# Swapping side chains on an antibody against a DUF5615 protein

The starting design was an antibody Fv that lay across a patch of helices and loops on a DUF5615 domain-containing protein from Gammaproteobacteria. Every structure and binding effect here is a model's presumably reasonable guess, and none was measured.

Target: MLLIDENLSYKLAARLNNDFQDTVAVARLPSLGEGAPDTAVWEYAKEHGLTLLTKDKDFVDYWKRFGPPPKVIRLEIGNSRLQASEALVRNNKNLIFQFINTPQQGLLFLNGG

Starting design: VH: EVQLVESGGGLVQPGKSLKLSCEASGFTVIFNYMHWVRQAPGRGLESVAYIFPFESKTKYADAVKGRFTVSRDNAKNLLFLQMNILKSEDTAMYYCARDYNSPGYWGQGTMVTVSS VL: DIQMTQSPSSLPASLGDRVTINCQASQDIGDELNWYQQKPGKAPKLLIYYADSLEDGVPSRFSGSGSGRDSSFTISSLESEDIGSYYCQQFDPNSSTFGPGTKLEIK

The two are predicted to dock like this:
Amino acid sequence: MLLIDENLSYKLAARLNNDFQDTVAVARLPSLGEGAPDTAVWEYAKEHGLTLLTKDKDFVDYWKRFGPPPKVIRLEIGNSRLQASEALVRNNKNLIFQFINTPQQGLLFLNGG
Amino acid sequence: EVQLVESGGGLVQPGKSLKLSCEASGFTVIFNYMHWVRQAPGRGLESVAYIFPFESKTKYADAVKGRFTVSRDNAKNLLFLQMNILKSEDTAMYYCARDYNSPGYWGQGTMVTVSS
Amino acid sequence: DIQMTQSPSSLPASLGDRVTINCQASQDIGDELNWYQQKPGKAPKLLIYYADSLEDGVPSRFSGSGSGRDSSFTISSLESEDIGSYYCQQFDPNSSTFGPGTKLEIK
């Protein structure tokens, strides 16, 4: 379902698991792991049909250049704590599911308001 | 709703084989670390084997290496444990578990008894 | 391979007591540690993950702490339904090891 980028805590995958089944973290995948280059993360998400969850604008640039797949969700939160990231994603659960299931959408921005 | 249902346990003689199955619903097996965990009667929990998401990579406890094989059927959302050359010390309740994302979901277990 | 120990192995306690169970790893495991409760005849149930994160639906009287080699699990005020066995588990995709368990009994 979601692929948690390294700029977010890998613990986020576990905390979101009850709402977003099949969520995985880059840091916990053996073919990627810590320090994986953005190109490897992008191609992994594409190959396995995962939606990238990230705070990093570099994947927005990848989306602009290469287009979906994969879909990208950019969290627009500053130096956020794990709880803030979790809350932002969980509070937008229905929007995220609509985004994931809409073939014509490839980029979603979420902010803490 | 996440559910895991094990089957295939029973009474078997030493040296024989048995294949356990685990049917998963409410999630997709290929996206998760899938585990077999056993518990001998009156004993603690022991990790037996697990299979990595998306890959064929597997890990095994030393006591079962070369005898047991974990595998999955992604189309049917099934996990398997092929147990060959069974020994009396393999007698245990066998649980199927998903624990990649730390909310662990466990089945109810299937009992394997190895006795002559 | 990582080895896990737990202390105590058996813990008689009274209702309302604060209960602490310790878990030690043979090497630094960071926070890659879970706590499970197992009632007789039942499958284990996850209580705590990543050393100190409470699983959804688990009562707040349960807590975990620790990092590195040493972790602990606490029940702030023991209730009768807390009877059972408690296991720690190390898992960091490269290995999975359970502690030997702690049997919690009401006096």
């Amino acid at each position: 379902m979601l692929l948690i980028d390294e700029n977010l805590s890998y613990k986020l995958a576990a905390r979101l698991n009850n709402d977003f089944q099949d969520t995985v973290a880059v840091a916990r995948l053996p073919s990627l792991g810590e320090g994986a280059p953005d190109t490897a993360v992008w191609e992994y998400a594409k190959e396995h049909g995962l939606t990238l969850l990230t705070k990093d604008k570099d994947f927005v640039d990848y989306w602009k250049r290469f287009g979906p797949p994969p879909k990208v969700i950019r969290l627009e939160i500053g130096n956020s704590r794990l709880q803030a990231s979790e809350a932002l994603v969980r509070n937008n659960k229905n929007l995220i599911f609509q985004f994931i299931n809409t073939p014509q959408q490839g980029l979603l921005f979420l902010n803490g308001g | 709703e996440v559910q895991l249902v094990e089957s295939g346990g029973g009474l078997v003689q030493p040296g024989k084989s048995l294949k356990l199955s685990c049917e998963a619903s409410g999630f997709t097996v290929i996206f998760n670390y899938m585990h077999w965990v056993r518990q001998a009667p009156g004993r603690g929990l022991e990790s037996v084997a697990y299979i990595f998401p998306f890959e064929s990579k597997t890990k095994y406890a030393d006591a079962v290496k070369g005898r047991f094989t974990v595998s999955r059927d992604n189309a049917k959302n099934l996990l398997f444990l092929q147990m060959n050359i069974l020994k009396s010390e393999d007698t245990a309740m066998y649980y199927c578990a998903r624990d990649y994302n730390s909310p662990g979901y466990w089945g109810q277990g299937t009992m394997v008894t190895v006795s002559s | 391979d990582i080895q896990m120990t737990q202390s105590p192995s058996s813990l008689p306690a009274s209702l309302g007591d604060r209960v602490t169970i310790n878990c030690q790893a043979s090497q630094d495991i960071g926070d890659e540690l879970n706590w499970y409760q197992q009632k007789p005849g039942k499958a284990p149930k996850l209580l705590i993950y990543y050393a100190d994160s409470l699983e959804d639906g688990v009562p707040s009287r349960f807590s975990g702490s620790g990092s590195g080699r040493d972790s602990s699990f606490t029940i702030s005020s023991l209730e009768s339904e807390d009877i059972g066995s408690y296991y720690c588990q190390q898992f960091d995709p490269n290995s999975s090891t359970f502690g030997p368990g702690t049997k919690l009994e009401i006096k």

HC and LC mark the antibody's heavy and light chains, each numbered sequentially. CDR-H1 sat against the target's Asp22, while CDR-H2 covered its Pro30 loop and nearby Tyr44, His48 and Leu50. CDR-H3 reached target Asn17, Asn18 and Gln21. The light chain lay along the helix bearing Tyr10, Lys11, Ala14 and Arg15, and both chains met target Arg28.

## HC Arg98→Asn

HC Arg98, in CDR-H3, hydrogen-bonded to target Asn17 and Gln21. Predicted affinity after the swap to asparagine stood below that of the starting design.

Asn98 kept no steady contact with the target. Asparagine can form hydrogen bonds too, but it was probably too short to span this gap. The start remained the working design.

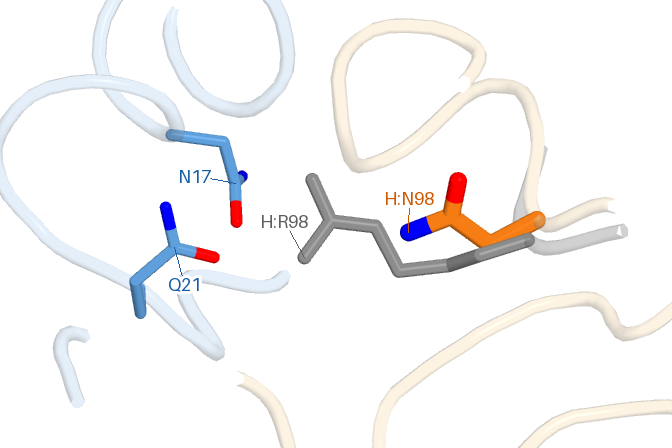
HC Arg98→Asn beside target Asn17 and Gln21, with the old side chain gray, the new one orange and target residues blue. Each close-up shows one of several predicted models, with close polar atoms joined by dashes; the discussion ignores those that don't recur across predictions.

## HC Thr28→Asn, Phe54→Leu and Asn101→Asp

HC Thr28 in CDR-H1 hydrogen-bonded to target Asp22. HC Phe54 in CDR-H2 rested against target Tyr44, His48 and Leu50, and HC Asn101 in CDR-H3 only grazed target Ala14. Taken together, the swaps were predicted to bind the target more tightly, and this became the working design.

Asn28 kept the bonds to Asp22 and fitted closer against it. Leu54 nestled among Val24, Tyr44 and His48, while Asp101 formed a salt bridge with target Arg28. HC Phe31 also picked up target Met1. Pairing an acid with that arginine was a plausible gain, but this design could not apportion the credit.

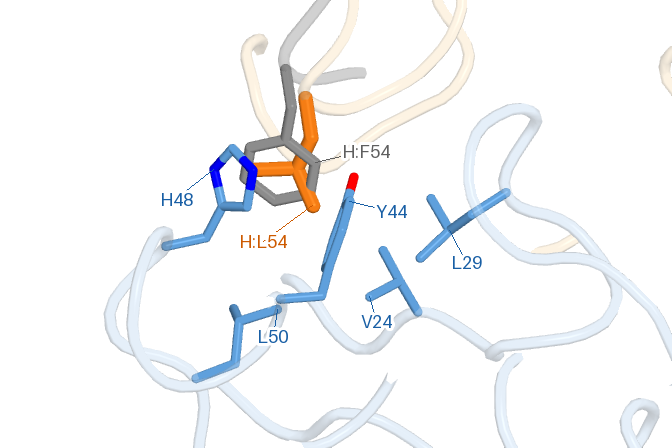
HC Phe54→Leu among target Val24, Leu29, Tyr44, His48 and Leu50.

## HC Phe31→Arg

HC Phe31, in CDR-H1, touched target Met1, Asp22 and Leu50. Carrying arginine there, the modelled complex appeared less stable than the working design, and the swap was dropped.

Arg31 stayed against Asp22 and hydrogen-bonded to the backbone of target His48, but left Met1 and Leu50. HC Arg98 also lost its bond to target Gln21. A long, charged side chain may have been awkward on this partly greasy patch, even with an acid nearby.

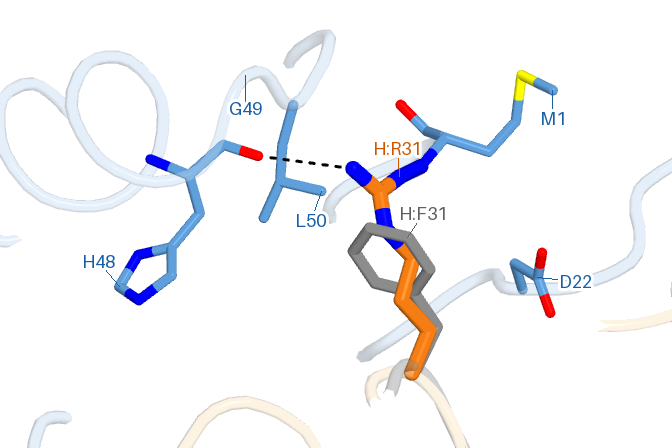
HC Phe31→Arg near target Met1, Asp22, His48 and Leu50.

## HC Glu55→Ser and Asp101→Tyr

HC Glu55 in CDR-H2 leaned on target Pro30 and hydrogen-bonded to Ser31 and Tyr44, while HC Asp101 paired with target Arg28. With serine and tyrosine in their places, the binder was expected to hold the target less avidly. Neither was kept.

Ser55 retained only the Pro30 contact, and Tyr101 merely brushed Ala14. HC Leu54 gained target Leu29, but HC Phe31 lost Met1 and HC Tyr105 lost its bond to Asn18. Removing either acid could have caused the decline, since both had well-matched polar partners.

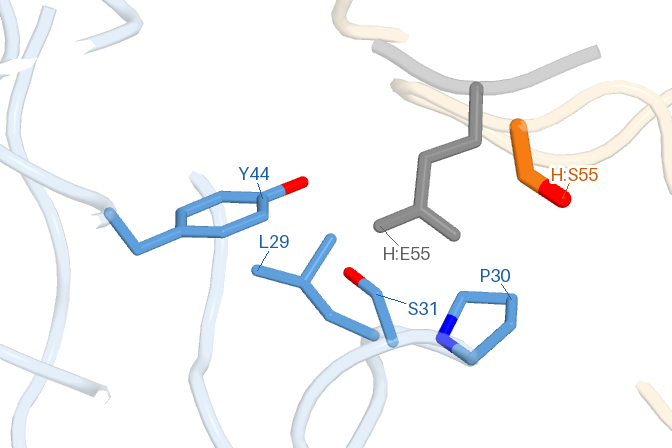
HC Glu55→Ser beside target Leu29, Pro30, Ser31 and Tyr44.

## HC Pro103→Leu

HC Pro103, in CDR-H3, sat against target Asn17. Computed affinity with leucine there was about level with that of the working design, which stayed unchanged.

Leu103 made no lasting target contact, while HC Tyr100 settled against target Arg28. Either the proline's contact was worth little or the new one offset its loss.

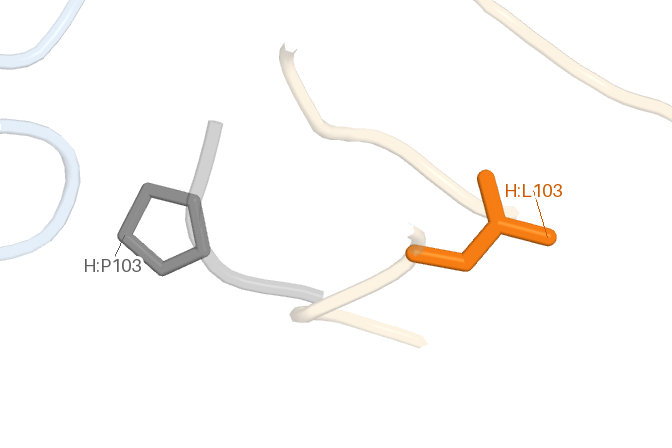
HC Pro103→Leu, with the old binder laid onto the new pose and no target residue close enough to draw.

## HC Asn28→Thr

HC Asn28 lay against target Asp22 and hydrogen-bonded to it through both backbone and side chain. Taken alone, the return to threonine was predicted to bind about as tightly as the working design, so Asn28 stayed.

Thr28 made the same hydrogen bonds with less packing. Either small polar residue seemed to serve, which suggested that the earlier gain came from HC Leu54, HC Asp101 or both.

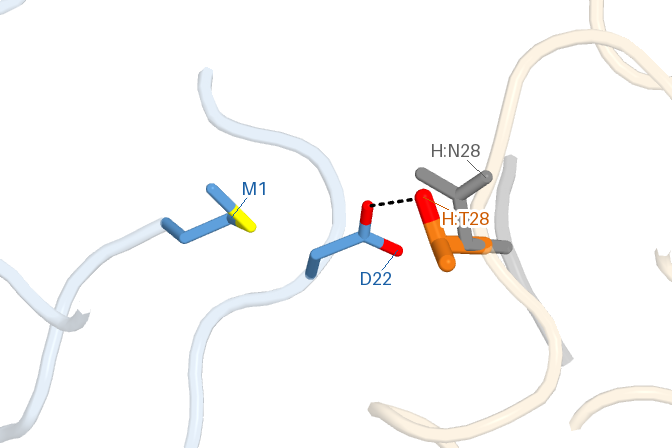
HC Asn28→Thr next to target Met1 and Asp22.

## HC Phe31→Trp

Here tryptophan replaced the HC Phe31 ring that touched target Met1, Asp22 and Leu50. The resulting complex appeared less stable in the prediction than the working design and was set aside.

Trp31 still reached Asp22 and Leu50, but not Met1. Its neighbors suffered too: HC Asn28 lost its packing and backbone bond to Asp22, and HC Asn32 lost its hydrogen bond there. The larger ring probably nudged CDR-H1 out of position. Like arginine, it may have been too much side chain for the site.

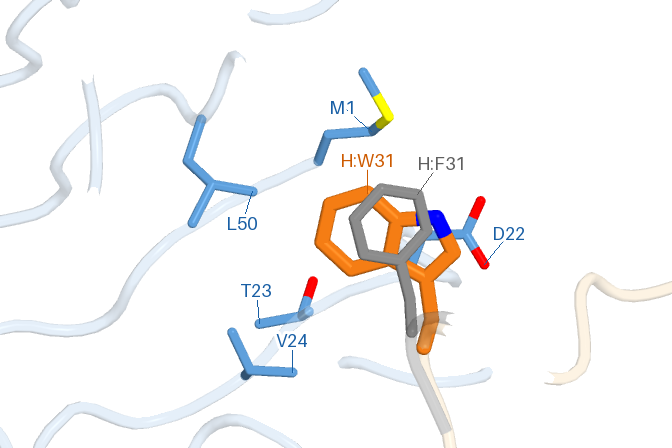
HC Phe31→Trp near target Met1, Asp22, Thr23, Val24 and Leu50.

## HC Phe52→Arg and LC Tyr50→Val

HC Phe52 in CDR-H2 rested on target Pro30, and LC Tyr50 in CDR-L2 lay against target Tyr10 and Lys11. With both swaps, the binder was predicted to hold the target far less avidly, and the working design stood.

The model could not place this antibody with confidence, so no new contacts could be read. Each chain had given up an aromatic face, and either loss might have been responsible.

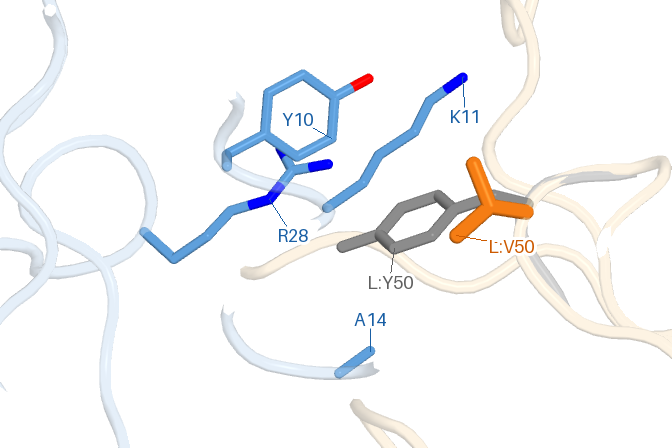
LC Tyr50→Val near target Tyr10, Lys11, Ala14 and Arg28, with the variant laid onto the earlier design's pose.

## HC Arg98→Lys, LC Asp31→Leu and LC Pro93→Asp

HC Arg98 hydrogen-bonded to target Gln21. LC Asp31 in CDR-L1 formed a salt bridge with target Lys11, and LC Pro93 in CDR-L3 touched target Arg28. Expected affinity after these swaps fell below the working design's, and none was carried forward.

Lys98 bonded to Asn17 instead, Leu31 met Lys11 without a complementary charge, and Asp93 found no steady partner. Any of these could have mattered. Placing an acid near Arg28 had not been enough to make a salt bridge.

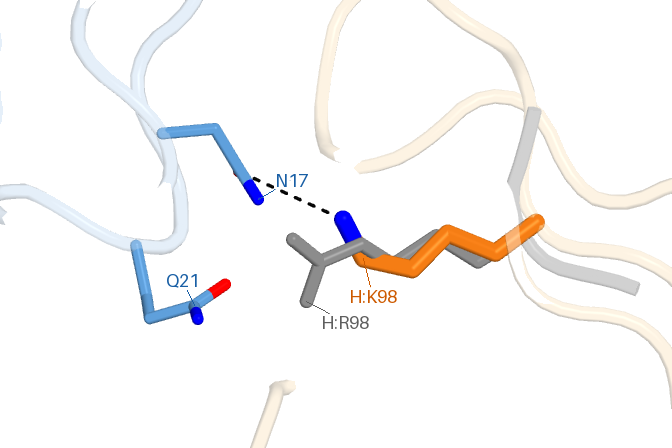
HC Arg98→Lys beside target Asn17 and Gln21.

## HC Tyr33→Glu

HC Tyr33, in CDR-H1, hydrogen-bonded to the backbone of target Arg28. On its own, the glutamate variant was predicted to bind about as tightly as the working design, and it was not adopted.

Glu33 held no consistent contact, and LC Asp56 lost its salt bridge to target Arg90. The tyrosine's bond seemed dispensable, though the contacts did not explain why these losses cost so little.

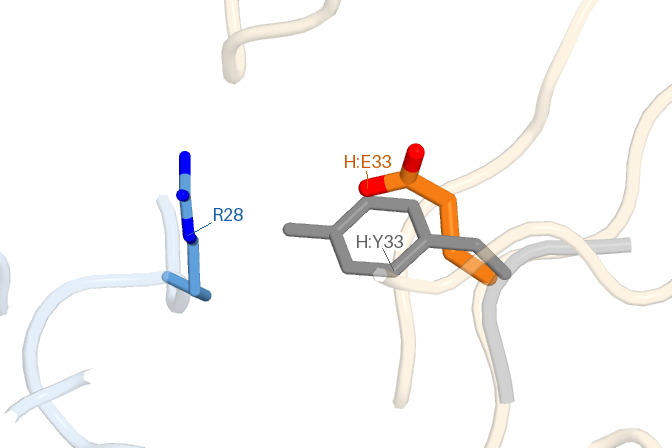
HC Tyr33→Glu near target Arg28.

## LC Ser53→Phe

LC Ser53, in CDR-L2, hydrogen-bonded to target Arg15. Carrying phenylalanine there, the computed complex appeared more stable, and it became the working design.

Phe53 spread across target Lys11, Arg15 and Leu82. LC Tyr49 took up a hydrogen bond to Arg15, and HC Tyr100 came against Arg28. Lysine and arginine have long hydrocarbon stems beneath their charges, and together with a leucine these likely offered a nonpolar surface that serine was too small to cover.

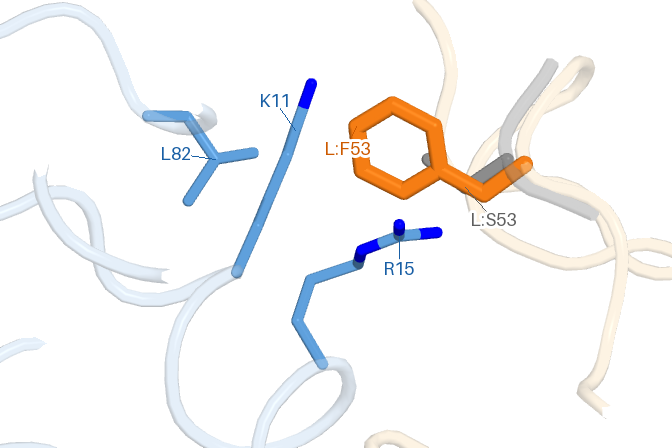
LC Ser53→Phe against target Lys11, Arg15 and Leu82.

## HC Phe31→Ala and Tyr33→Phe

HC Phe31 touched target Met1, Asp22 and Leu50, while HC Tyr33 bonded to the backbone of target Arg28. With alanine and phenylalanine in those spots, the binder was expected to hold the target more avidly. Both swaps entered the working design.

Ala31 touched only Asp22, and Phe33 lay against Arg28 without the hydrogen bond. A small residue at 31 may have let the loop settle, consistent with the poorer showing of arginine and tryptophan. The gain could equally have come from the ring at 33.

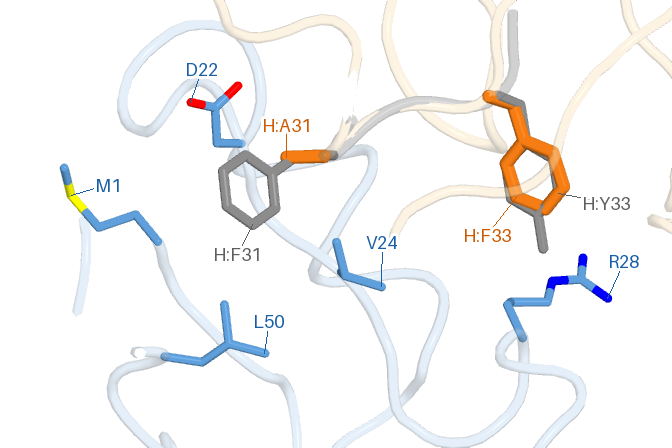
HC Phe31→Ala and Tyr33→Phe near target Met1, Asp22, Val24, Arg28 and Leu50.

## LC Tyr50→Val

LC Tyr50 lay against target Tyr10 and Lys11 and now also hydrogen-bonded to Arg28. Predicted affinity with valine as the only swap stood far below that of the working design, so the tyrosine stayed.

Val50 reached only Lys11. It lacked both the broad ring and the hydroxyl that had apparently tied the helix to Arg28. This swap could have accounted for much of the earlier drop, leaving the effect of HC Phe52→Arg unknown.

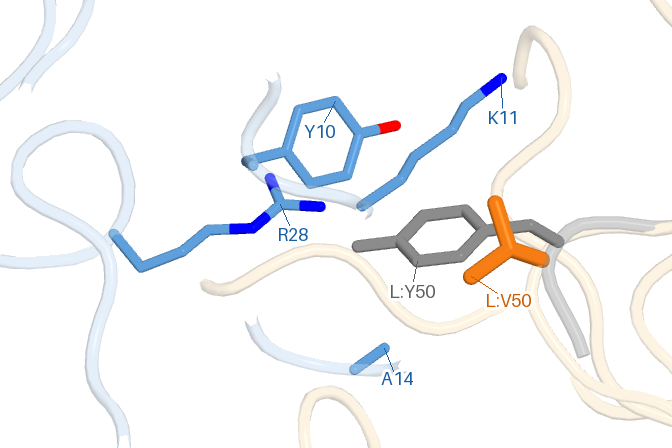
LC Tyr50→Val beside target Tyr10, Lys11, Ala14 and Arg28.

## HC Phe33→Leu and LC Tyr49→Asp

HC Phe33 rested on target Arg28. LC Tyr49, a framework residue, covered target Ala14 and Arg15 and hydrogen-bonded to the latter. Together, the swaps were predicted to bind far less tightly than the working design and were discarded.

Leu33 still touched Arg28, and Asp49 formed salt bridges with Lys11 and Arg15, but the whole pose shifted. HC Pro53 and Asp99 gained contacts with Arg28, while HC Asn28 and Asn32 lost bonds to Asp22 and HC Leu54 left Tyr44. The new charge pairs may have come at the expense of the wider fit, although neither swap was tested alone.

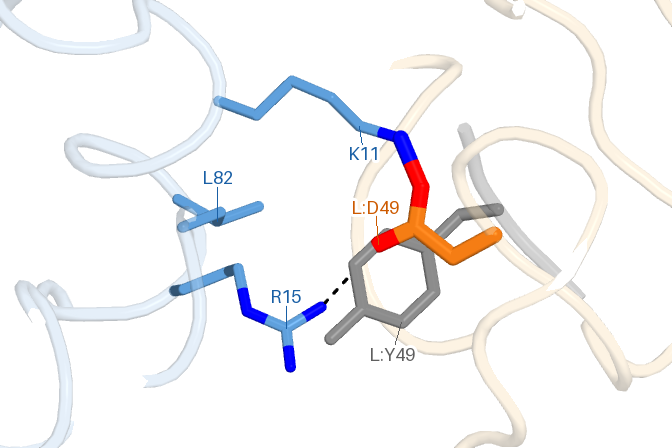
LC Tyr49→Asp near target Lys11, Arg15 and Leu82, with the old binder laid onto the new pose.

## HC Ala31→Arg and Phe52→Tyr

HC Ala31 touched target Asp22, and HC Phe52 sat on target Pro30. Carrying arginine and tyrosine, the modelled complex appeared less stable than the working design, which was retained.

Arg31 again touched Asp22 and bonded to the His48 backbone, and Tyr52 stayed on Pro30. HC Asp101 drew closer to Arg28, while HC Glu55 lost its packing against Ser31. Arginine was the likelier cause given its earlier result, but the added hydroxyl could not be cleared.

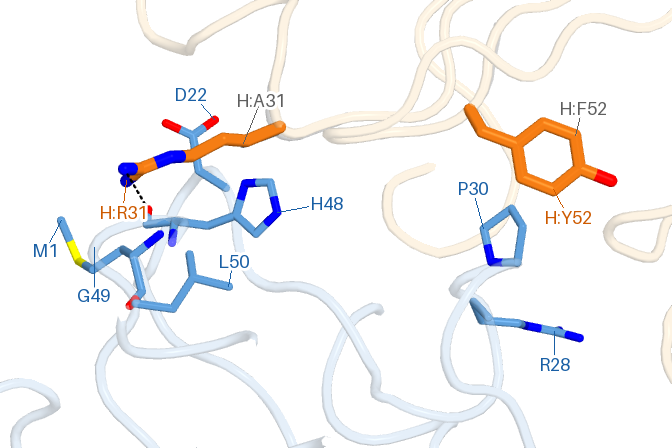
HC Ala31→Arg and Phe52→Tyr near target Asp22, Pro30, His48 and Leu50.

## HC Arg98→His, HC Asp101→Phe and LC Asp56→Arg

HC Arg98 bonded to target Asn17 and Gln21, and HC Asp101 paired with target Arg28. LC Asp56 in CDR-L2 hydrogen-bonded to target Asn18 and formed a salt bridge with Arg90. With all three replaced, the binder was expected to hold the target far less avidly, and the swaps were dropped.

His98 hardly reached Asn17, Phe101 lay on Ala14 with the salt bridge gone, and HC Pro103 lost Asn17. Arg56 touched Asn18 and paired with target Asp19, but sat close to the like charge of Arg90. Lost polar partners and repulsion probably added up, in unknown shares.

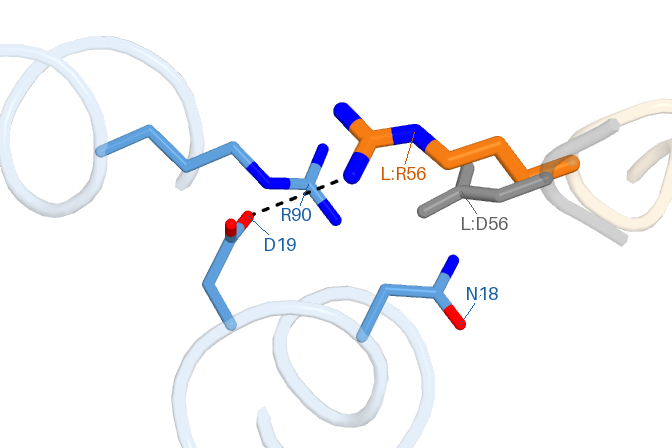
LC Asp56→Arg near target Asn18, Asp19 and Arg90.

## The resulting design

The best design carried HC Thr28→Asn, Phe31→Ala, Tyr33→Phe, Phe54→Leu and Asn101→Asp, plus LC Ser53→Phe. It was predicted to bind far better than the start, with moderate confidence in the modelled interface.

Final design: VH: EVQLVESGGGLVQPGKSLKLSCEASGFNVIANFMHWVRQAPGRGLESVAYIFPLESKTKYADAVKGRFTVSRDNAKNLLFLQMNILKSEDTAMYYCARDYDSPGYWGQGTMVTVSS VL: DIQMTQSPSSLPASLGDRVTINCQASQDIGDELNWYQQKPGKAPKLLIYYADFLEDGVPSRFSGSGSGRDSSFTISSLESEDIGSYYCQQFDPNSSTFGPGTKLEIK

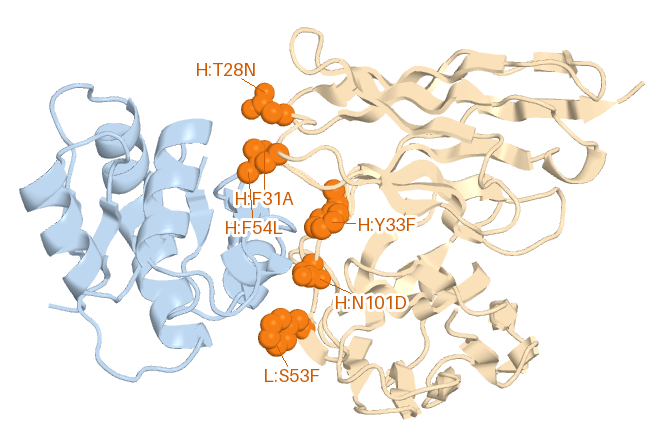
The whole final complex, with the target pale blue, the binder pale orange and side chains that differ from the start as orange spheres.

## What this target wants from a binder

The predictions favored aromatic rings along the target's Tyr10 to Arg15 helix. Single swaps supported tyrosine at LC 50 and phenylalanine at LC 53, and less direct evidence supported tyrosine at LC 49. They also favored the reach of HC Arg98 toward target Asn17 and Gln21.

Acids were favored where they met a partner: HC Asp101 with target Arg28, LC Asp31 with Lys11, LC Asp56 with Arg90, and HC Glu55 with Ser31 and Tyr44. These were only changed alongside other swaps, so their individual worth is uncertain. The same caution applies to HC Leu54 near target Val24 and Tyr44, and to the pairing of HC Ala31 with Phe33.

Near target Asp22, either asparagine or threonine served at HC 28, while HC 33 and 103 each tolerated a substantial change. The predictions argued against arginine or tryptophan at HC 31, short replacements at HC 98 and losing the ring at LC 50. More tentatively, they disfavored a positive charge beside target Arg90 and giving up a well-seated ring for new salt bridges.